# A minibinder against a GIY-YIG domain-containing protein

Target sequence: MNCKNTPTQRKRRTDRNHAIYELFCEVTGESYIGLTVVSGTALSSVRGRFNRHLSRANTESKDWNLCEALRTYGREGFTPYLLEVVRGKTAAHARERELTAIMKPALNTL

Starting binder: QSKRISPEAIKEAIAFRELFKAKLKAVKKYAEDNGFSENERRKALAAFRADMREEMMALIEYYEAQQ

All structures and outcomes here are computed with a structural model, and however plausible, they have not been checked by measurement.

## The N-terminal loop and the helical face

The starting design is the first reference. In the first candidate, binder Arg4 goes to Glu and Leu24 to Ile. Arg4 lies against target Glu84, near the like charge of Arg95, while Leu24, in helix 1, rests on target Thr28. The pair is computed to be strongly unfavorable, and the model cannot place the binder with confidence. Glu4 might repel Glu84, or the β-branched Ile might suit the helix poorly, but the effects cannot be separated.

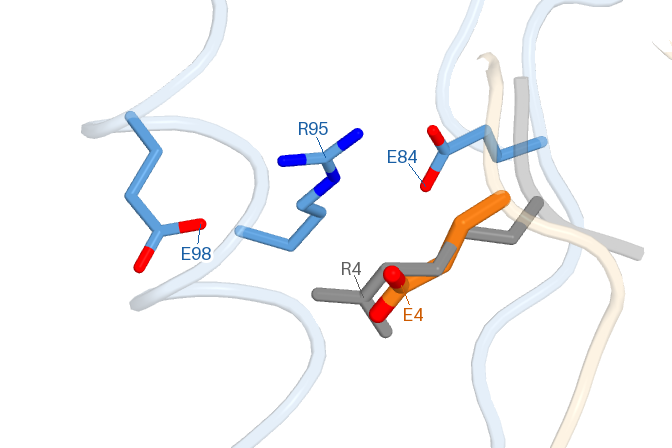
Arg4 to Glu near target Glu84, Arg95 and Glu98, with the old side chain in gray, the new one in orange and target residues in blue. Here and below, any dashes link polar atoms that lie close in one sampled model; the text counts only contacts that most of the models share.

Next come binder Ile5 to Val and Arg53 to Gln. Ile5 touches target Glu84 and makes a backbone hydrogen bond to it; Arg53, in helix 2, forms a salt bridge with target Glu26. This candidate is a much poorer predicted binder. Val5 keeps the same contacts, and Gln53 hydrogen-bonds to Glu26. Both bulk and charge are lost, and either could matter.

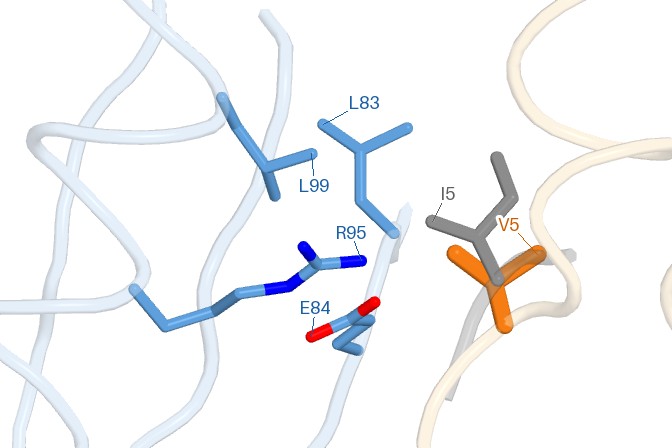
Ile5 to Val beside target Leu83, Glu84, Arg95 and Leu99.

Binder Lys3, whose backbone pairs with that of target Val85, becomes Ile. The swap is predicted to be neutral and is not kept. The pairing survives, Ile3 reaches target Leu82, and binder Gln1 finds target Thr41 and Ala42. This position probably contributes mainly through its backbone.

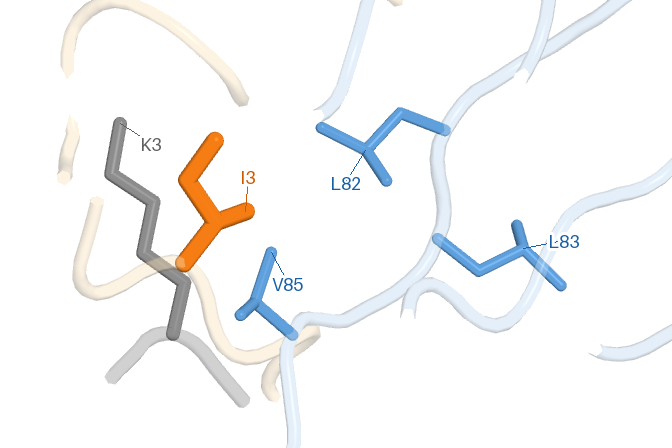
Lys3 to Ile with target Leu82, Leu83 and Val85.

Two helix 1 swaps follow, Ile10 to Met and Ile14 to Phe. Ile10 sits against target Leu99, and Ile14 against target Ile102 and Met103. Together they are expected to reduce affinity sharply. Met10 adds target Glu84, but Phe14 loses Ile102, and distant contacts made by binder Phe20 and Arg49 lapse. The larger pair may shift the binder off its seat.

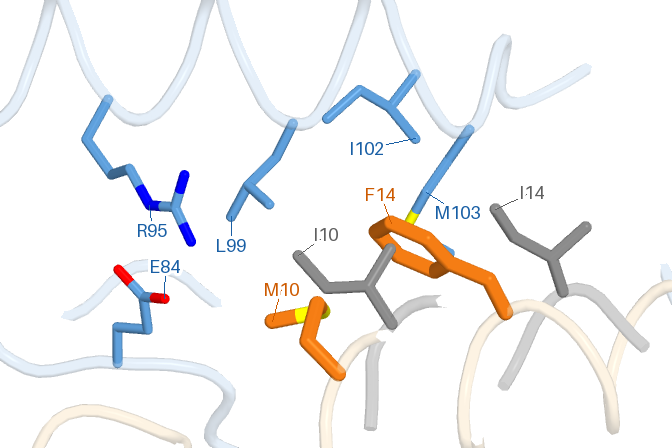
Ile10 to Met and Ile14 to Phe facing target Glu84, Arg95, Leu99, Ile102 and Met103.

Binder Ser2, which only grazes target Val85, is changed to Glu. The result is a better predicted binder and becomes the reference. Glu2 lies along target Arg87 and hydrogen-bonds to its backbone, while binder Arg4 gains target Val86, although Phe20 loses target Thr28. A longer, acidic side chain beside an arginine plausibly secures this end of the loop.

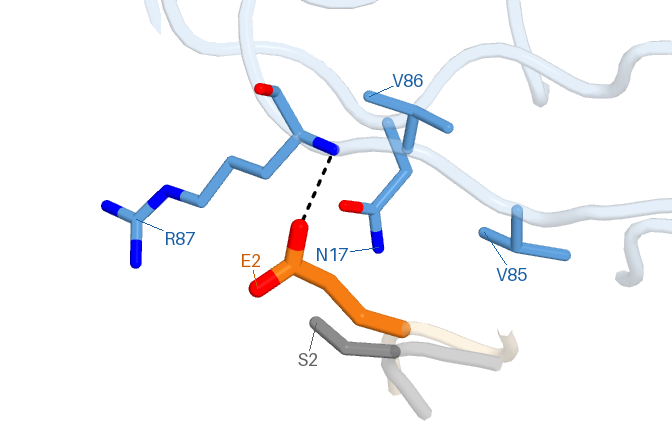
Ser2 to Glu near target Asn17, Val85, Val86 and Arg87.

## Helix 2

Binder Arg49 forms a salt bridge with target Glu26 and a hydrogen bond to the backbone of target Glu76. Swapping Arg49 to Tyr is computed to be unfavorable. The tyrosine touches target Val27 and bonds to its backbone, but gives up both original partners. A neutral ring seems a poor substitute for a cation in this acidic area.

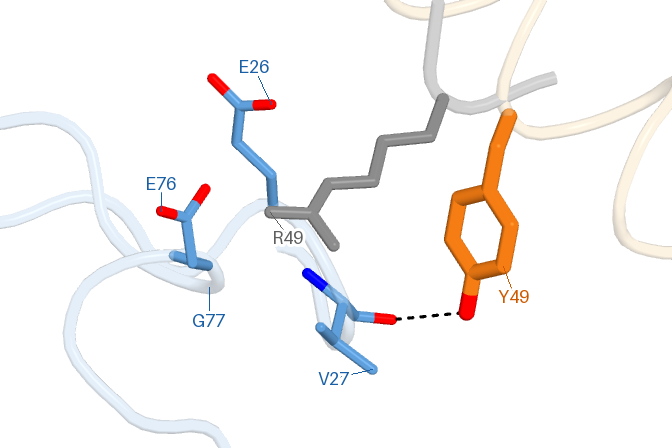
Arg49 to Tyr among target Glu26, Val27, Glu76 and Gly77.

Near the end of the helix, binder Glu64 has no lasting contact with the target. Glu64 to His is expected to leave affinity about the same, and the reference stands. His64 meets target Leu82 and hydrogen-bonds to the backbone of Leu83, and binder Met57 reaches target Tyr81, yet these additions bring no clear gain.

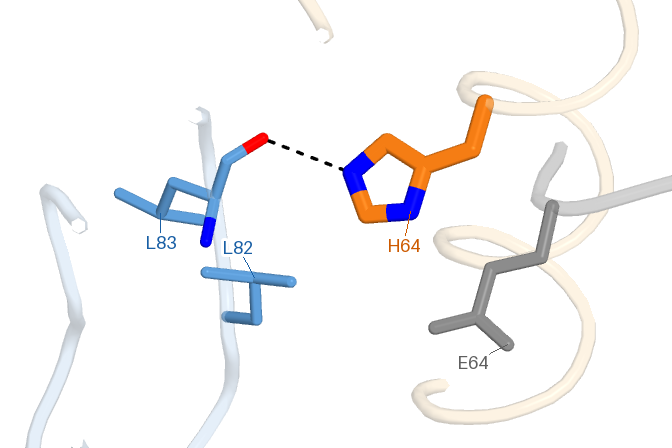
Glu64 to His beside target Leu82 and Leu83.

## The loop along the target strand

This candidate combines binder Arg4 to Trp with Ile5 to Tyr. In the reference, Arg4 touches target Val86 and forms a salt bridge with Glu84, the residue that also holds Ile5. The combination is predicted to be highly deleterious. The loop slides: Trp4 moves to target Tyr81, Leu82 and Leu83, Tyr5 has no stable partner, and the bonds to target Val85 and Arg87 disappear. The two large rings together appear incompatible with the original alignment.

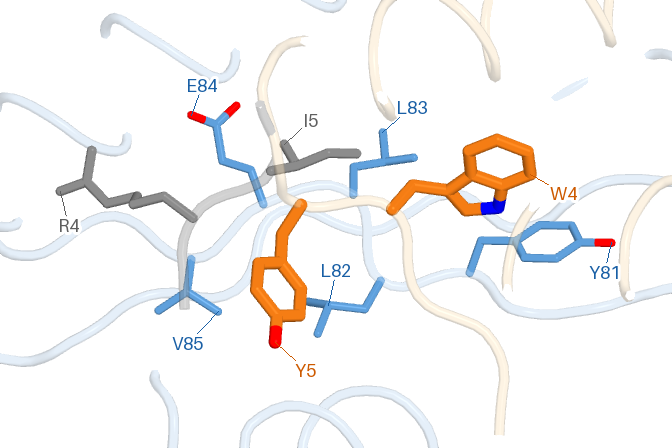
Arg4 to Trp and Ile5 to Tyr, with the old binder laid onto the new pose, near target Tyr81, Leu82, Leu83, Glu84 and Val85.

Binder Glu2 to Asn is tried with Lys3 to Arg. The old residues lie against target Arg87 and Val85 respectively, each bonding to its partner's backbone. Affinity is expected to fall steeply. Both hydrogen bonds remain, but the close packing is lost, as is the contact of binder Arg4 with target Val86. Hydrogen bonds alone may be insufficient here, though neither swap can be singled out.

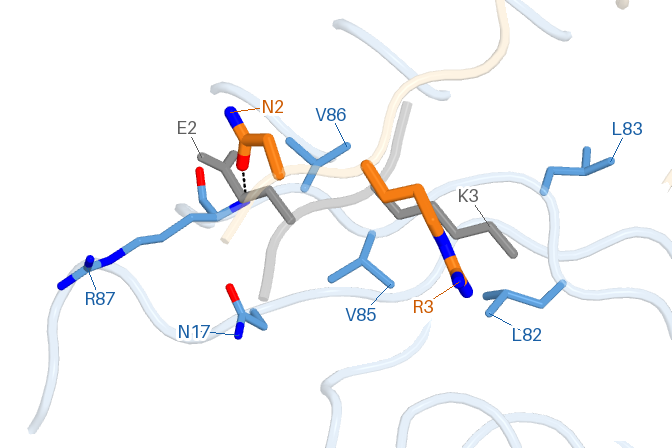
Glu2 to Asn and Lys3 to Arg with target Asn17, Leu82, Leu83, Val85, Val86 and Arg87.

Binder Ile5, still bonded to and resting on target Glu84, now goes to Leu. This is predicted to be beneficial, and the candidate takes over as the reference. Leu5 retains Glu84 and also reaches target Leu83. Branching one carbon farther from the backbone likely gives it a fit that Ile and Val lack.

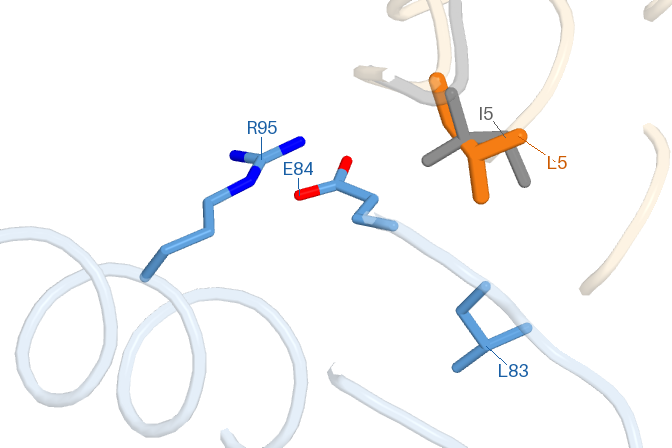
Ile5 to Leu beside target Leu83, Glu84 and Arg95.

## Around target Phe24 and the adjoining loop

In helix 2, binder Met56 covers target Phe24 and Tyr81. Met56 to Lys is computed to make little difference and is not adopted. Lys56 keeps both aromatic contacts and forms a salt bridge with target Glu22. Binder Arg17, however, gives up its own bridge to Glu22 and bonds to the backbone of target Met103, so the result may amount to an even trade.

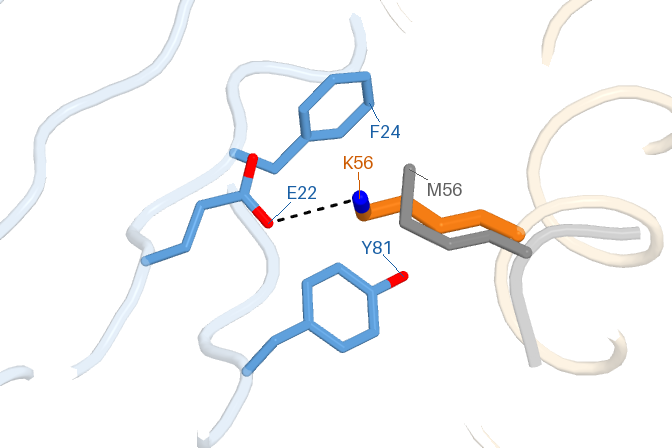
Met56 to Lys with target Glu22, Phe24 and Tyr81.

Binder Phe20, in helix 1, spans target Phe24, Glu26 and Gly29. Changing Phe20 to Glu gives a far poorer predicted binder, for which no reliable binding arrangement emerges. The likely cost is twofold: a broad hydrophobic contact is removed, and a negative charge arrives beside Glu26.

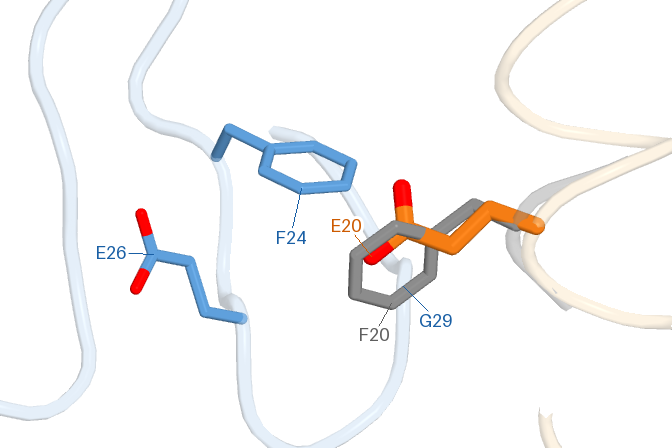
Phe20 to Glu, with the variant laid onto the earlier design's pose, near target Phe24, Glu26 and Gly29.

One turn along, binder Leu24 rests on target Thr28. Leu24 to Arg is expected to reduce affinity. Arg24 keeps Thr28, adds target Val27 and hydrogen-bonds to its backbone, so the contacts do not explain the loss. The site may simply prefer leucine's nonpolar shape.

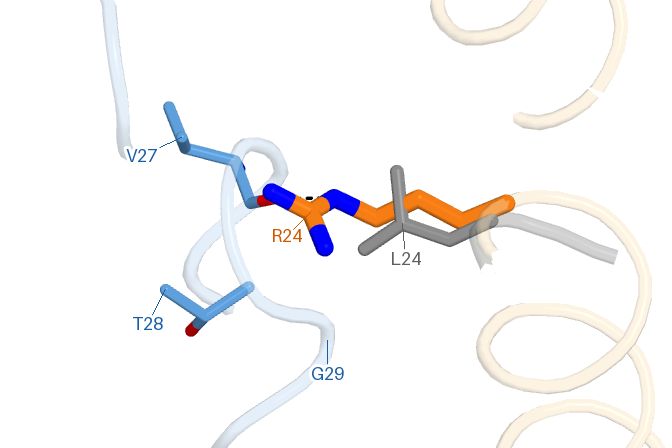
Leu24 to Arg beside target Val27, Thr28 and Gly29.

The same leucine, against target Thr28, is next swapped to Asp. This is computed to be very unfavorable. Asp24 merely brushes target Glu26 and Val27, and binder Arg49 loses its salt bridge to Glu26 and its bond to target Glu76. A short acid probably both fails to cover Thr28 and disturbs the neighboring charge pair.

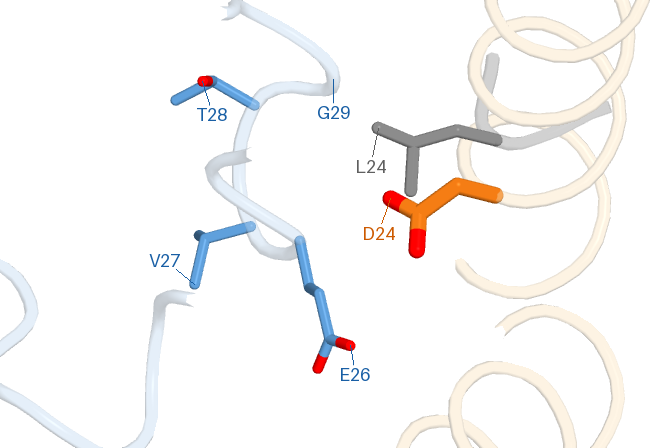
Leu24 to Asp near target Glu26, Val27, Thr28 and Gly29.

Binder Arg53, the other salt-bridge partner of target Glu26, goes to His. The prediction is neutral, so Arg stays. His53 touches Glu26 and hydrogen-bonds to it, suggesting that a full charge is dispensable here. Gln made similar contacts, which casts some suspicion on Val5 in that earlier pair without settling the matter.

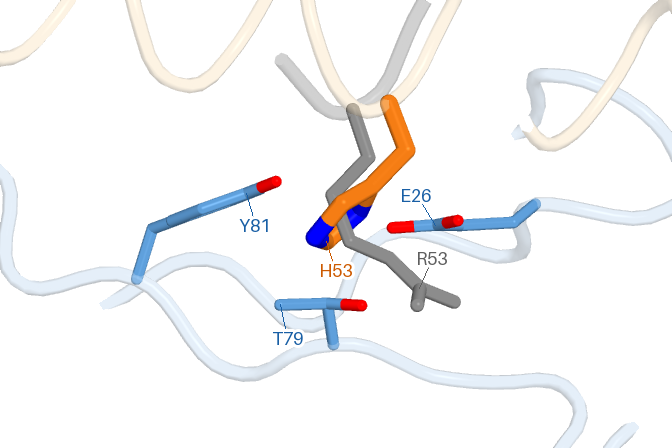
Arg53 to His with target Glu26, Thr79 and Tyr81.

## The two ends of the target strand

Binder Glu2, which lies along target Arg87 and bonds to its backbone, is swapped to Lys. The charge reversal is predicted to be strongly deleterious. Lys2 makes no sustained contact, and binder Arg4 leaves target Val86 for Arg95. Repulsion from Arg87 is a likely cause, consistent with the benefit of Glu over Ser.

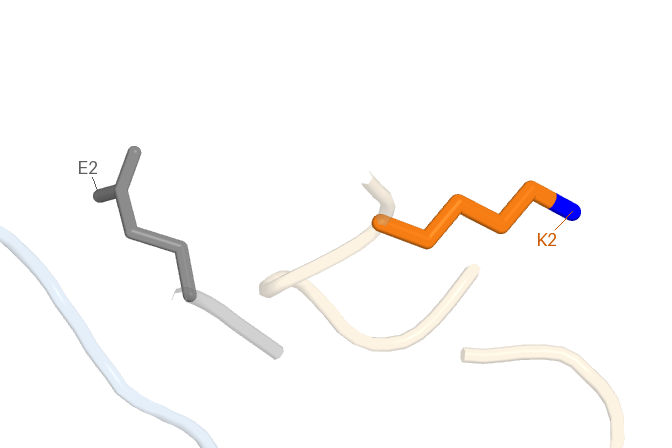
Glu2 to Lys, with the old binder laid onto the new pose and no target residue near enough to be drawn.

Binder Met56 to Lys and Glu64 to His are now combined. Met56 covers target Phe24 and Tyr81, while Glu64 has no regular partner. The pair is expected to enhance affinity and is carried forward. Lys56 again takes over target Glu22 from binder Arg17, and His64 again engages target Leu82 and the Leu83 backbone. Binder Leu5 also gains a backbone hydrogen bond with target Arg95. Each swap was neutral alone, so small gains may be adding up, although His64 was tested singly before Leu5 was in place.

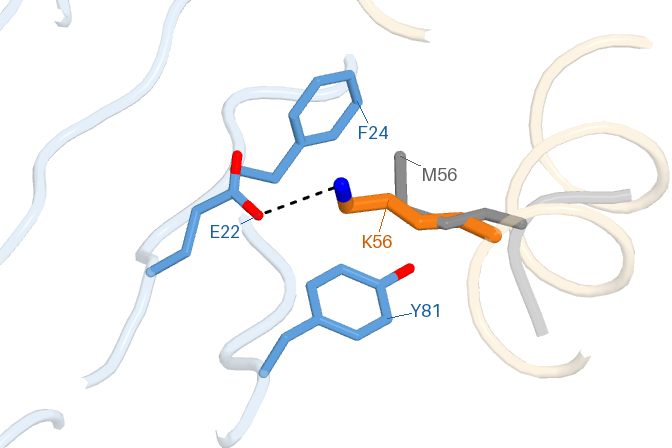
Met56 to Lys, in the candidate that also carries Glu64 to His, with target Glu22, Phe24 and Tyr81.

## What the target asks of a binder

That last candidate is the best overall, carrying Ser2 to Glu, Ile5 to Leu, Met56 to Lys and Glu64 to His. It is a far better predicted binder than the starting design, and its interface is modelled with confidence.

Final binder: QEKRLSPEAIKEAIAFRELFKAKLKAVKKYAEDNGFSENERRKALAAFRADMREEKMALIEYYHAQQ

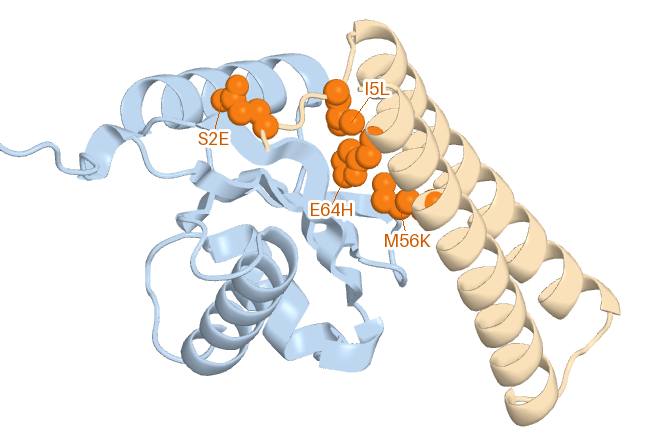
The final complex, with the target in pale blue, the binder in pale orange and the side chains that differ from the start as orange spheres.

Along the target strand leading to Arg87, the predictions favor a binder loop that keeps its backbone paired with Val85. It does best with Glu at position 2 and Leu at position 5, while position 3 accepts Lys or Ile. Arg4 is worth retaining, though it was only changed in pairs. Lys at position 2 and paired aromatics at 4 and 5 are best avoided.

On helix 1, the predictions favor hydrophobic side chains: Phe20 over target Phe24, Leu24 on target Thr28, and Ile10 and Ile14 against target Leu99, Ile102 and Met103. Charged replacements at 20 and 24 fare poorly, especially acids, as does enlarging both isoleucines together.

On helix 2, they favor partners for the target's acids: Arg49 for Glu26, supported by Arg or His at 53, and Lys56 reaching across Phe24 and Tyr81 to Glu22, in combination with His64 at target Leu82 and Leu83. New contacts often bring no predicted gain, so a swap is best judged also by what it displaces.